The site on cysteine dioxygenase from Alistipes poses a problem of chemical matching. It is built largely of β-strands, with nonpolar side chains lying among polar and charged ones. A binder must fit this uneven surface closely enough to exclude water without stranding polar groups that need partners.

Target sequence: MFRRSRGLRGFLLRPAGDEHPLTAFDDYSATAYRRTYLGRSPETGWEAIVMSWQEGNRTSIHAHPQFAGYHFADGTFRLEIFEPAAGGAARLTESAVVEGPCAFFAVGAPGRFDNHIHRITCLSDTGHSLHVYSDDALRGEVYREE

Starting design, a 67-residue minibinder: MGNVSKKTPQLFIDLTAIAINSPEFKEAEDYAEKTMKEKGFSEEEKKQIKFLLKVIKYRHDNVQKRR

Predicted complex (target, then binder):
Amino acid sequence: MFRRSRGLRGFLLRPAGDEHPLTAFDDYSATAYRRTYLGRSPETGWEAIVMSWQEGNRTSIHAHPQFAGYHFADGTFRLEIFEPAAGGAARLTESAVVEGPCAFFAVGAPGRFDNHIHRITCLSDTGHSLHVYSDDALRGEVYREE
Amino acid sequence: MGNVSKKTPQLFIDLTAIAINSPEFKEAEDYAEKTMKEKGFSEEEKKQIKFLLKVIKYRHDNVQKRR
């Protein structure tokens, strides 16, 4: 059973006068997004990554370890939320367009890598996000669209 | 490592808001310490918050460098 945190959608942070603090991460990918690994806690195994986006960059449809936290510092993104379906597929349940600065999080089941299935697409010329995960996000399960 | 309780995500959100709106990161650190004591965070939960504070501080310091 997958649980969706009410916080993924309901928690928006609106810093007054905030600029694009991650724009210095300006190494982009023409075909996907760029990951800049900030590090992993030796005590907890949690990790943090900055992602640098150009227009049209899109993730796979994928899941996550128990905790995933996102700060979209700047840019405009389409966030698509999925539920698992038969045969390794996932079904789109919600789509929203968000503009940074904003923040979201999701909390799912411990010890699993099939939590909070989503796909993210950058709609602006550039965008930057800070990602925090409670385990190795690259172990997240990947799905095909139903 | 350990499970993530619902206390950790709520504190993360509160700390992020404080750090964004405060010129002094110490305000977020003080709030975290007070909250963890008042709500009885376990040692494992405290380690999770310690890491999140480092991530939030990274963002805070980069905001303070821009004019």

All structures and binding outcomes here are computed by a model, and none is measured. Each step makes one or two replacements in the running best, initially the starting design, which the model cannot place reliably on the target.

## Step 1: R59W

R59W changes a binder arginine in helix 3 that has no dependable contacts. The variant is predicted to bind far more tightly and becomes the running best. W59 lies against the target's L22, F25, V50, H71, A73, H128, S129 and L130, and hydrogen-bonds to H71. The indole probably anchors the binder by combining a broad nonpolar face with a hydrogen-bond donor.

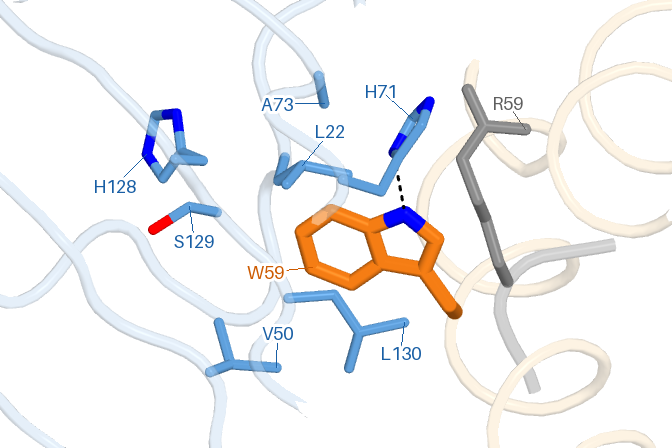
R59W near the target's V50, H71 and L130, with the old side chain gray, the new one orange and target residues blue. Throughout, dashed lines are the polar contacts of just the one model drawn; the discussion ignores those that don't recur across predictions.

## Step 2: Q48S

Q48S shortens a helix 3 glutamine that rests on the target's W46. This is predicted to impair binding and is dropped. S48 makes no lasting contact and the binder docks differently, perhaps because serine cannot reach the tryptophan.

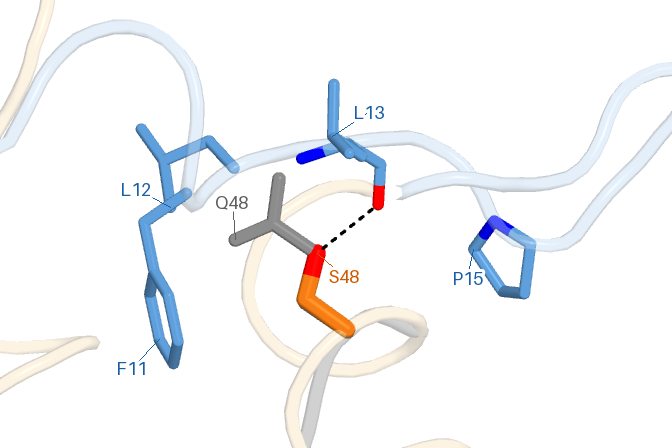
Q48S with the target's F11, L12, L13 and P15.

## Step 3: P9L

In helix 1, P9L replaces a proline touching the target's F67, F105 and V107. The variant is predicted to bind far more weakly and is discarded. The binder takes another pose, with L9 against the target's L38. Leucine may be too bulky for the original space.

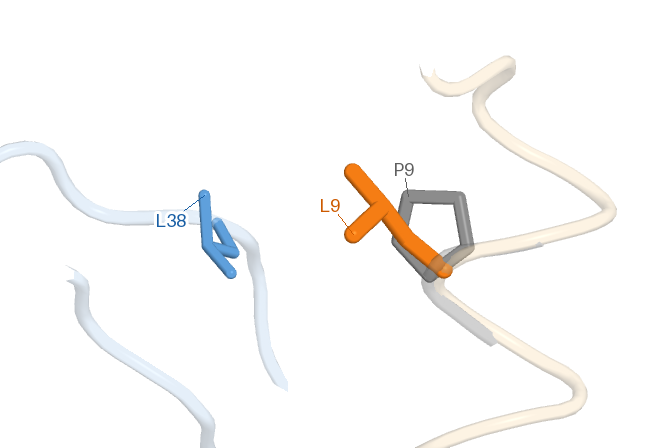
P9L beside the target's L38.

## Step 4: N3I and F12W

N3I alters a loop residue touching the target's P110, while F12W enlarges a helix 1 ring lying on the target's F67, G69, Y70 and V132. Together they are predicted to impair binding, and neither is kept. The pose shifts, I3 has no stable partner, W12 retains only V132, and binder I13 leaves the target's A103. The indole may be oversized, but the two replacements cannot be judged separately.

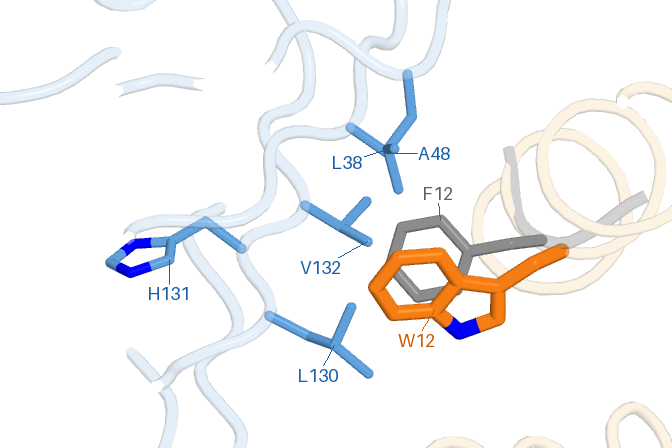
F12W with the target's L38, A48, L130 and V132.

## Step 5: W59M

W59M puts methionine in place of the tryptophan that spans the target's V50, H71, L130 and their neighbors. Binding is predicted to be much weaker, so W59 stays. The model no longer finds a reliable placement, suggesting that a flexible nonpolar chain cannot substitute for the ring and its hydrogen bond.

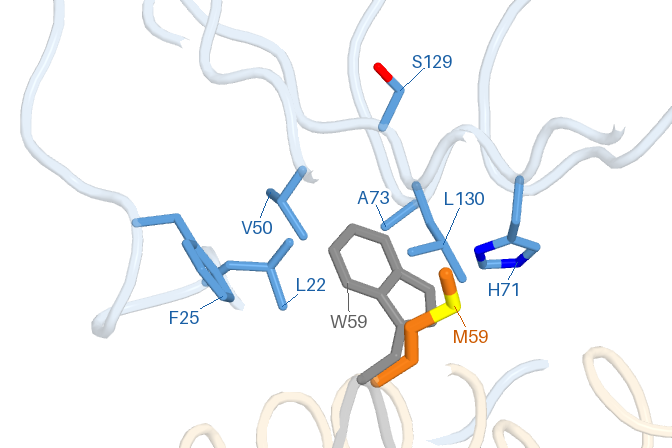
W59M among the target's F25, V50, H71 and L130.

## Step 6: Y58F

Y58F removes the hydroxyl from a helix 3 ring contacting the target's F25 and L38. It is predicted to improve binding and joins the running best. F58 keeps both partners and adds the target's R14. As the pose shifts, binder N62 takes over the target's L22 from W59, and binder F51 loses the target's R40. These nonpolar neighbors plausibly favor a ring with no hydroxyl to desolvate.

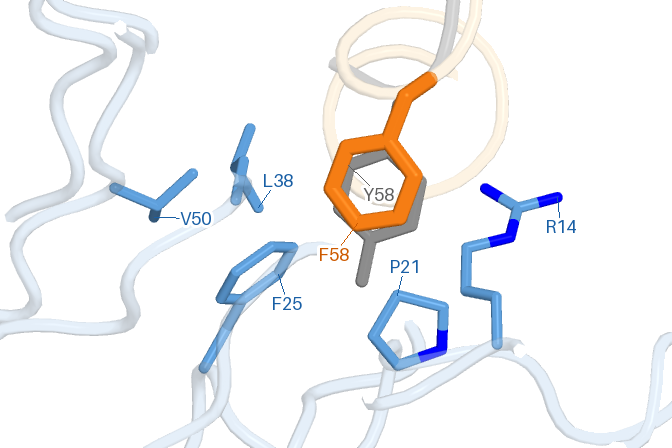
Y58F with the target's R14, F25 and L38.

## Step 7: I20F

I20F replaces a helix 1 isoleucine that touches the target's H71. The resulting design is predicted to bind more tightly and becomes the running best. F20 reaches the target's A73 and P101 as well as H71, probably because the larger, flat side chain covers more surface.

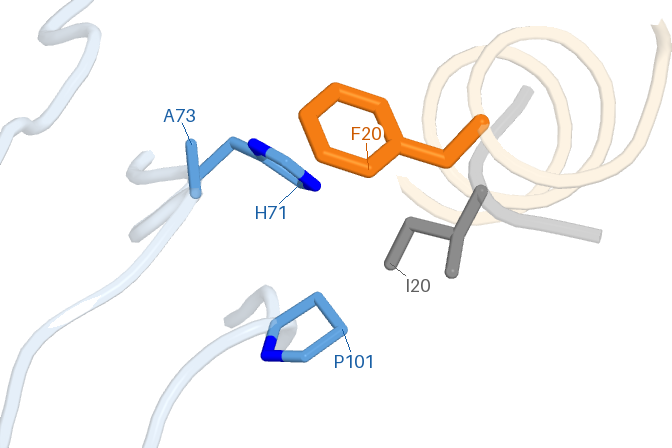
I20F against the target's H71, A73 and P101.

## Step 8: M1H and R66S

M1H changes the binder's first residue, which grazes the target's T44. R66S removes a helix 3 arginine that contacts the target's L22 and forms a salt bridge with its D26. The pair is predicted to impair binding severely and is dropped. Neither new residue holds a contact. In the shifted pose, binder W59 loses the target's V50 and the hydrogen bond to H71, and binder I13 leaves the target's F104. Shortening residue 66 is the likelier cause, though it is not tested alone.

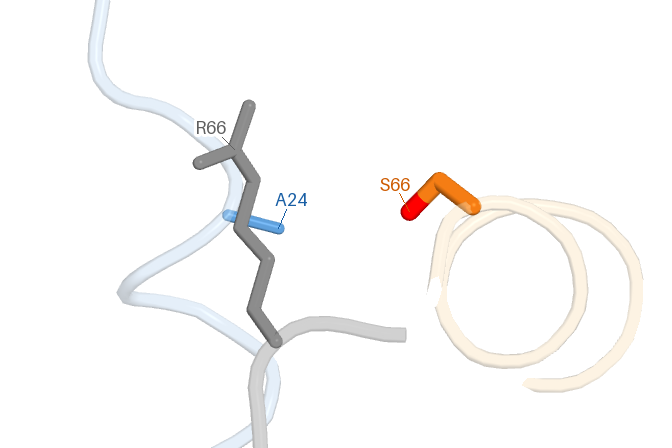
R66S near the target's A24.

## Step 9: K47E and F51L

In helix 3, K47E reverses a charge that brushes the target's E43 and T44, and F51L removes a ring resting on the target's S41, W46, E47 and A48. This variant is predicted to bind much more weakly and is not retained. The binder relocates, with L51 on the target's L13 and R14 and binder E47 just reaching the target's A16. Repulsion from the target's E43, loss of the ring, or both could be responsible.

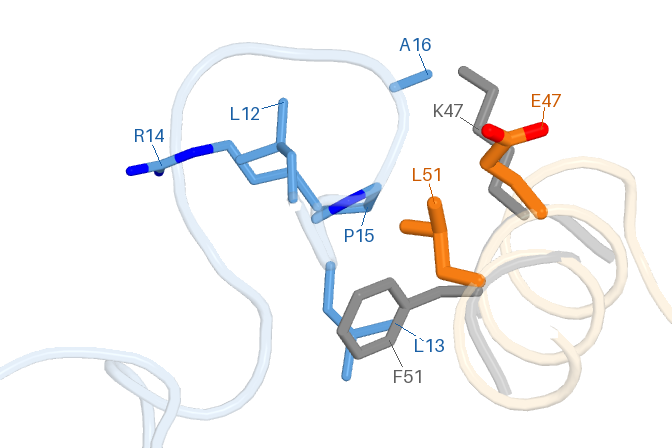
F51L and K47E with the target's L13, R14 and A16.

## Step 10: P9A and R66F

P9A replaces the proline beside the target's F67, F105 and V107, and R66F replaces the arginine that touches its L22 and pairs with its D26. The combination is predicted to improve binding, and both enter the running best. A9 keeps F67 and F105, while F66 meets the target's F25, D26 and H128. Binder T8 and N62 lose the target's W46 and F25, respectively. Alanine apparently fits where leucine does not, and ring packing may offset the lost salt bridge, but neither replacement can claim the gain alone.

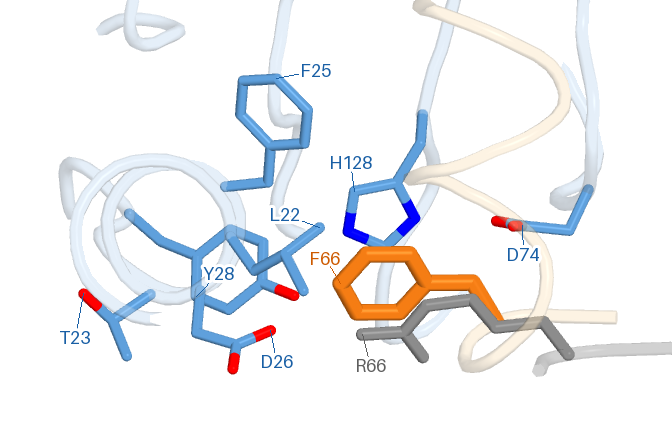
R66F with the target's L22, F25, D26 and H128.

## Step 11: T16A

T16A trims a helix 1 threonine lying against the target's H71. Binding is predicted to be weaker, and T16 is retained. A16 ends up on the target's W46 in a different pose, so threonine's branched side chain may help hold the helix beside the histidine.

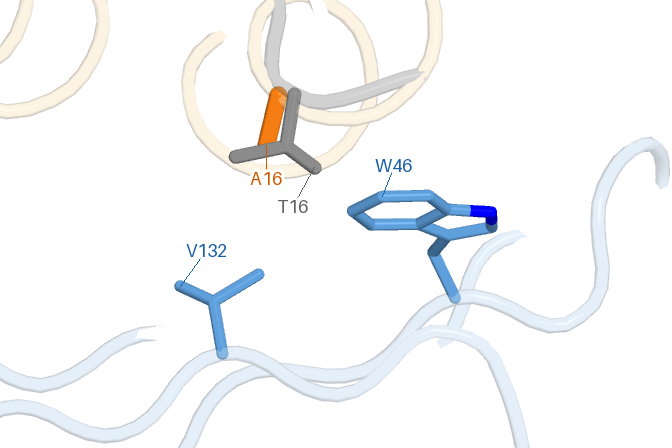
T16A with the target's W46 and V132.

## Step 12: F51M

F51M replaces only the ring that covers the target's S41, W46, E47 and A48. The design is predicted to bind more weakly and is set aside. M51 touches just the target's T44, in another pose. Together with step 9, this suggests that the patch prefers an aromatic ring to a nonaromatic chain.

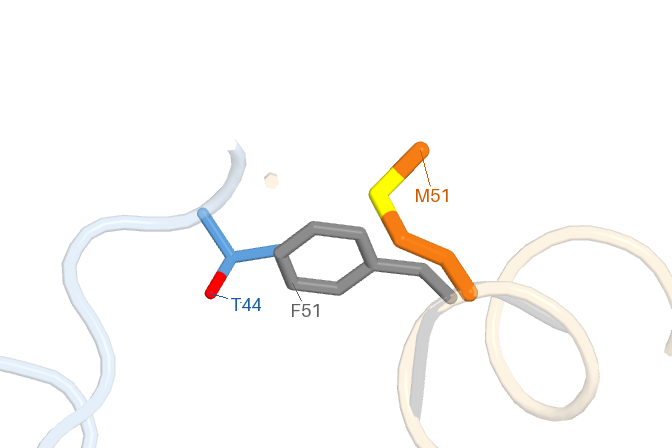
F51M beside the target's T44.

## Step 13: I49V

I49V shortens a helix 3 residue with no persistent target contact. Predicted binding is essentially unchanged, and the running best keeps I49. V49 also stays clear of the target, which may explain the tolerance, although binder L52 and W59 lose packing with the target's V132 and H71, respectively.

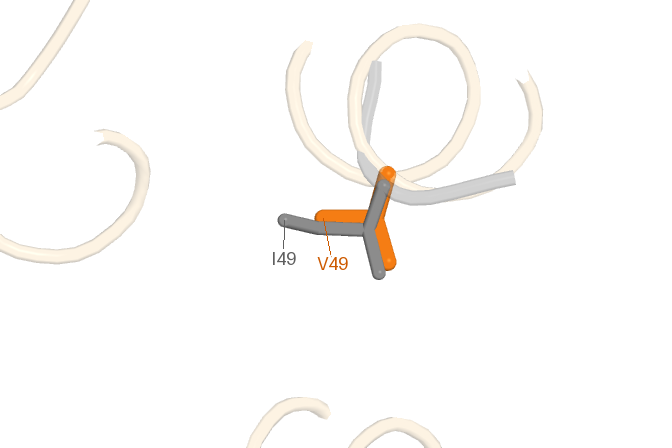
I49V, with no target residue close enough to be drawn.

## Step 14: W59M

W59M returns in the updated running best, where the tryptophan contacts the target's V50, H71, A73 and H128 through L130. It is predicted to impair binding greatly and is again dropped. M59 reaches only the target's L22 and L130, and the shifted pose costs binder L52 and V55 contacts. New ones, including a hydrogen bond from binder T16 to the target's H71, apparently cannot make up for the indole.

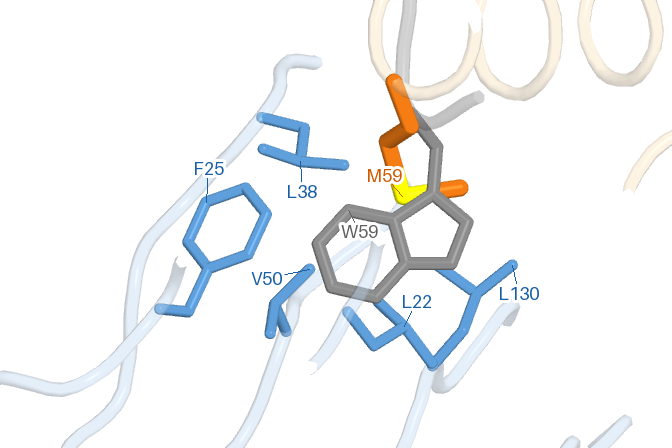
W59M with the target's L22, F25, V50 and L130.

## Step 15: L52F

L52F enlarges a helix 3 leucine that touches the target's W46 and V132. The variant is predicted to bind more weakly, so L52 remains. F52 meets the target's L130 instead. The pose shifts, bringing binder F58 to the target's L13 but separating binder N3, A9 and F12 from the target's Q66, F105 and G69, respectively. The ring probably crowds a space sized for leucine.

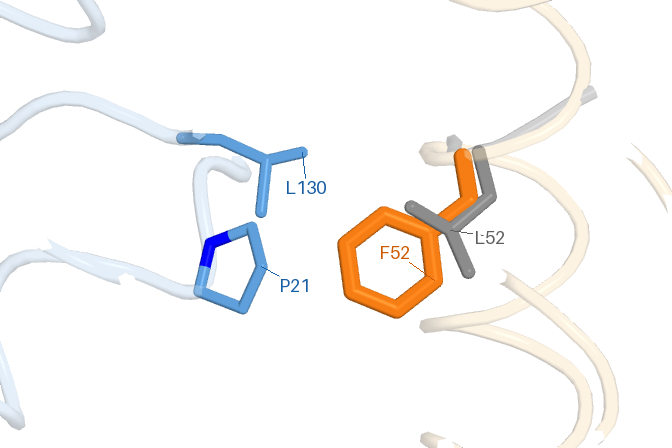
L52F with the target's P21 and L130.

## Step 16: N3Q

N3Q lengthens a binder loop asparagine that hydrogen-bonds to the target's Q66. Predicted binding stays about level, and the replacement is not adopted. Q3 rests on the target's P110 instead, apparently trading one modest contact for another.

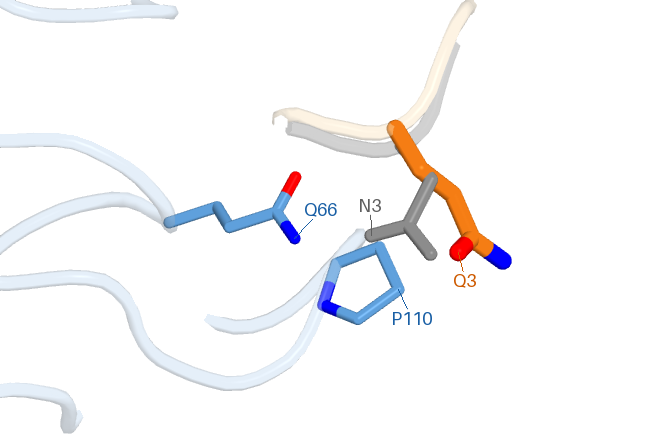
N3Q with the target's Q66 and P110.

## Step 17: F20S

F20S replaces the helix 1 ring that lies on the target's H71. It is predicted to impair binding sharply and is discarded. The model cannot settle on a placement. With step 7, this suggests that the position needs nonpolar bulk, which isoleucine supplies in part and serine lacks.

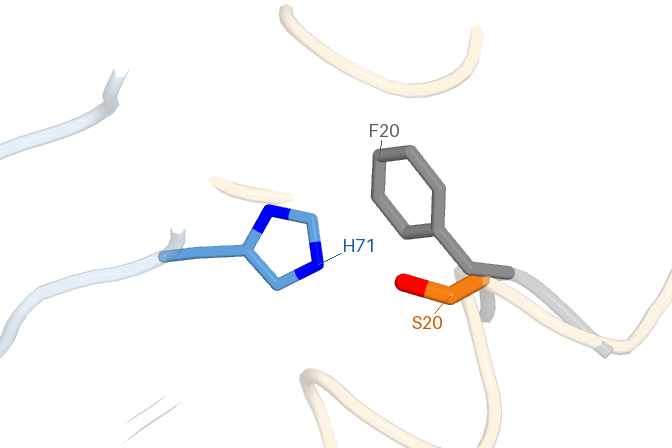
F20S beside the target's H71.

## Step 18: F66M

F66M exchanges the ring touching the target's F25, D26 and H128 for a flexible chain. Predicted binding is about the same, and F66 stays. M66 keeps F25 and H128, and binder N62 regains F25, so a sizeable nonpolar side chain seems sufficient here.

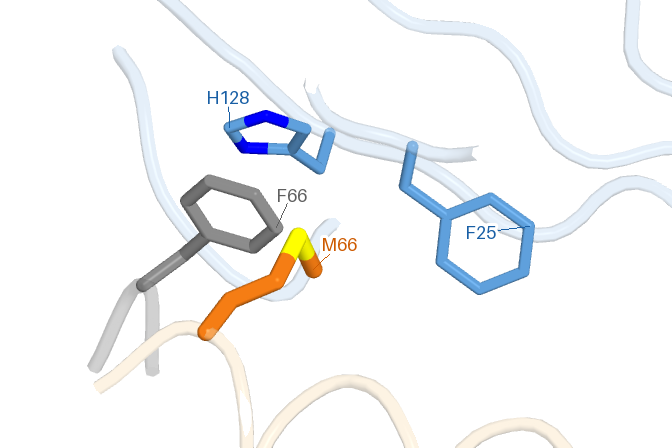
F66M with the target's F25 and H128.

## The final design

The best design overall carries P9A, I20F, Y58F, W59 from R59W, and R66F. It has a confidently modelled interface and is predicted to bind far more tightly than the start.

Final sequence: MGNVSKKTAQLFIDLTAIAFNSPEFKEAEDYAEKTMKEKGFSEEEKKQIKFLLKVIKFWHDNVQKFR

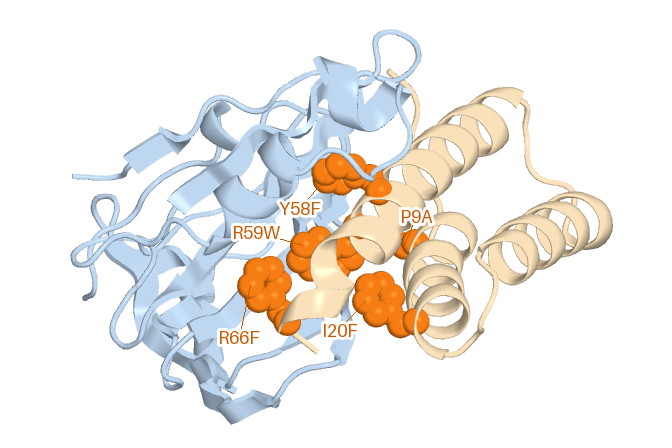
The final complex, with the target pale blue, the binder pale orange and side chains that differ from the start as orange spheres.

The predictions favor a largely nonpolar interface built from binder helices 1 and 3. Its anchor is W59, which covers the target's V50, A73 and H128 through L130 and hydrogen-bonds to H71. That histidine also favors contact from binder T16 and F20. Phenylalanine suits binder position 58, against the target's F25 and L38, and position 51, against its W46 and A48. Binder Q48 and L52 also contact W46, while position 66 accepts phenylalanine or methionine without needing a salt bridge.

Extra bulk is not favored everywhere. The predictions prefer a compact residue at binder position 9, leucine over phenylalanine at 52 and, less certainly, phenylalanine over tryptophan at 12. They argue against shrinking residues 16, 20 and 48 or giving up the rings at 51 and 59, while positions 3 and 49 tolerate conservative replacements.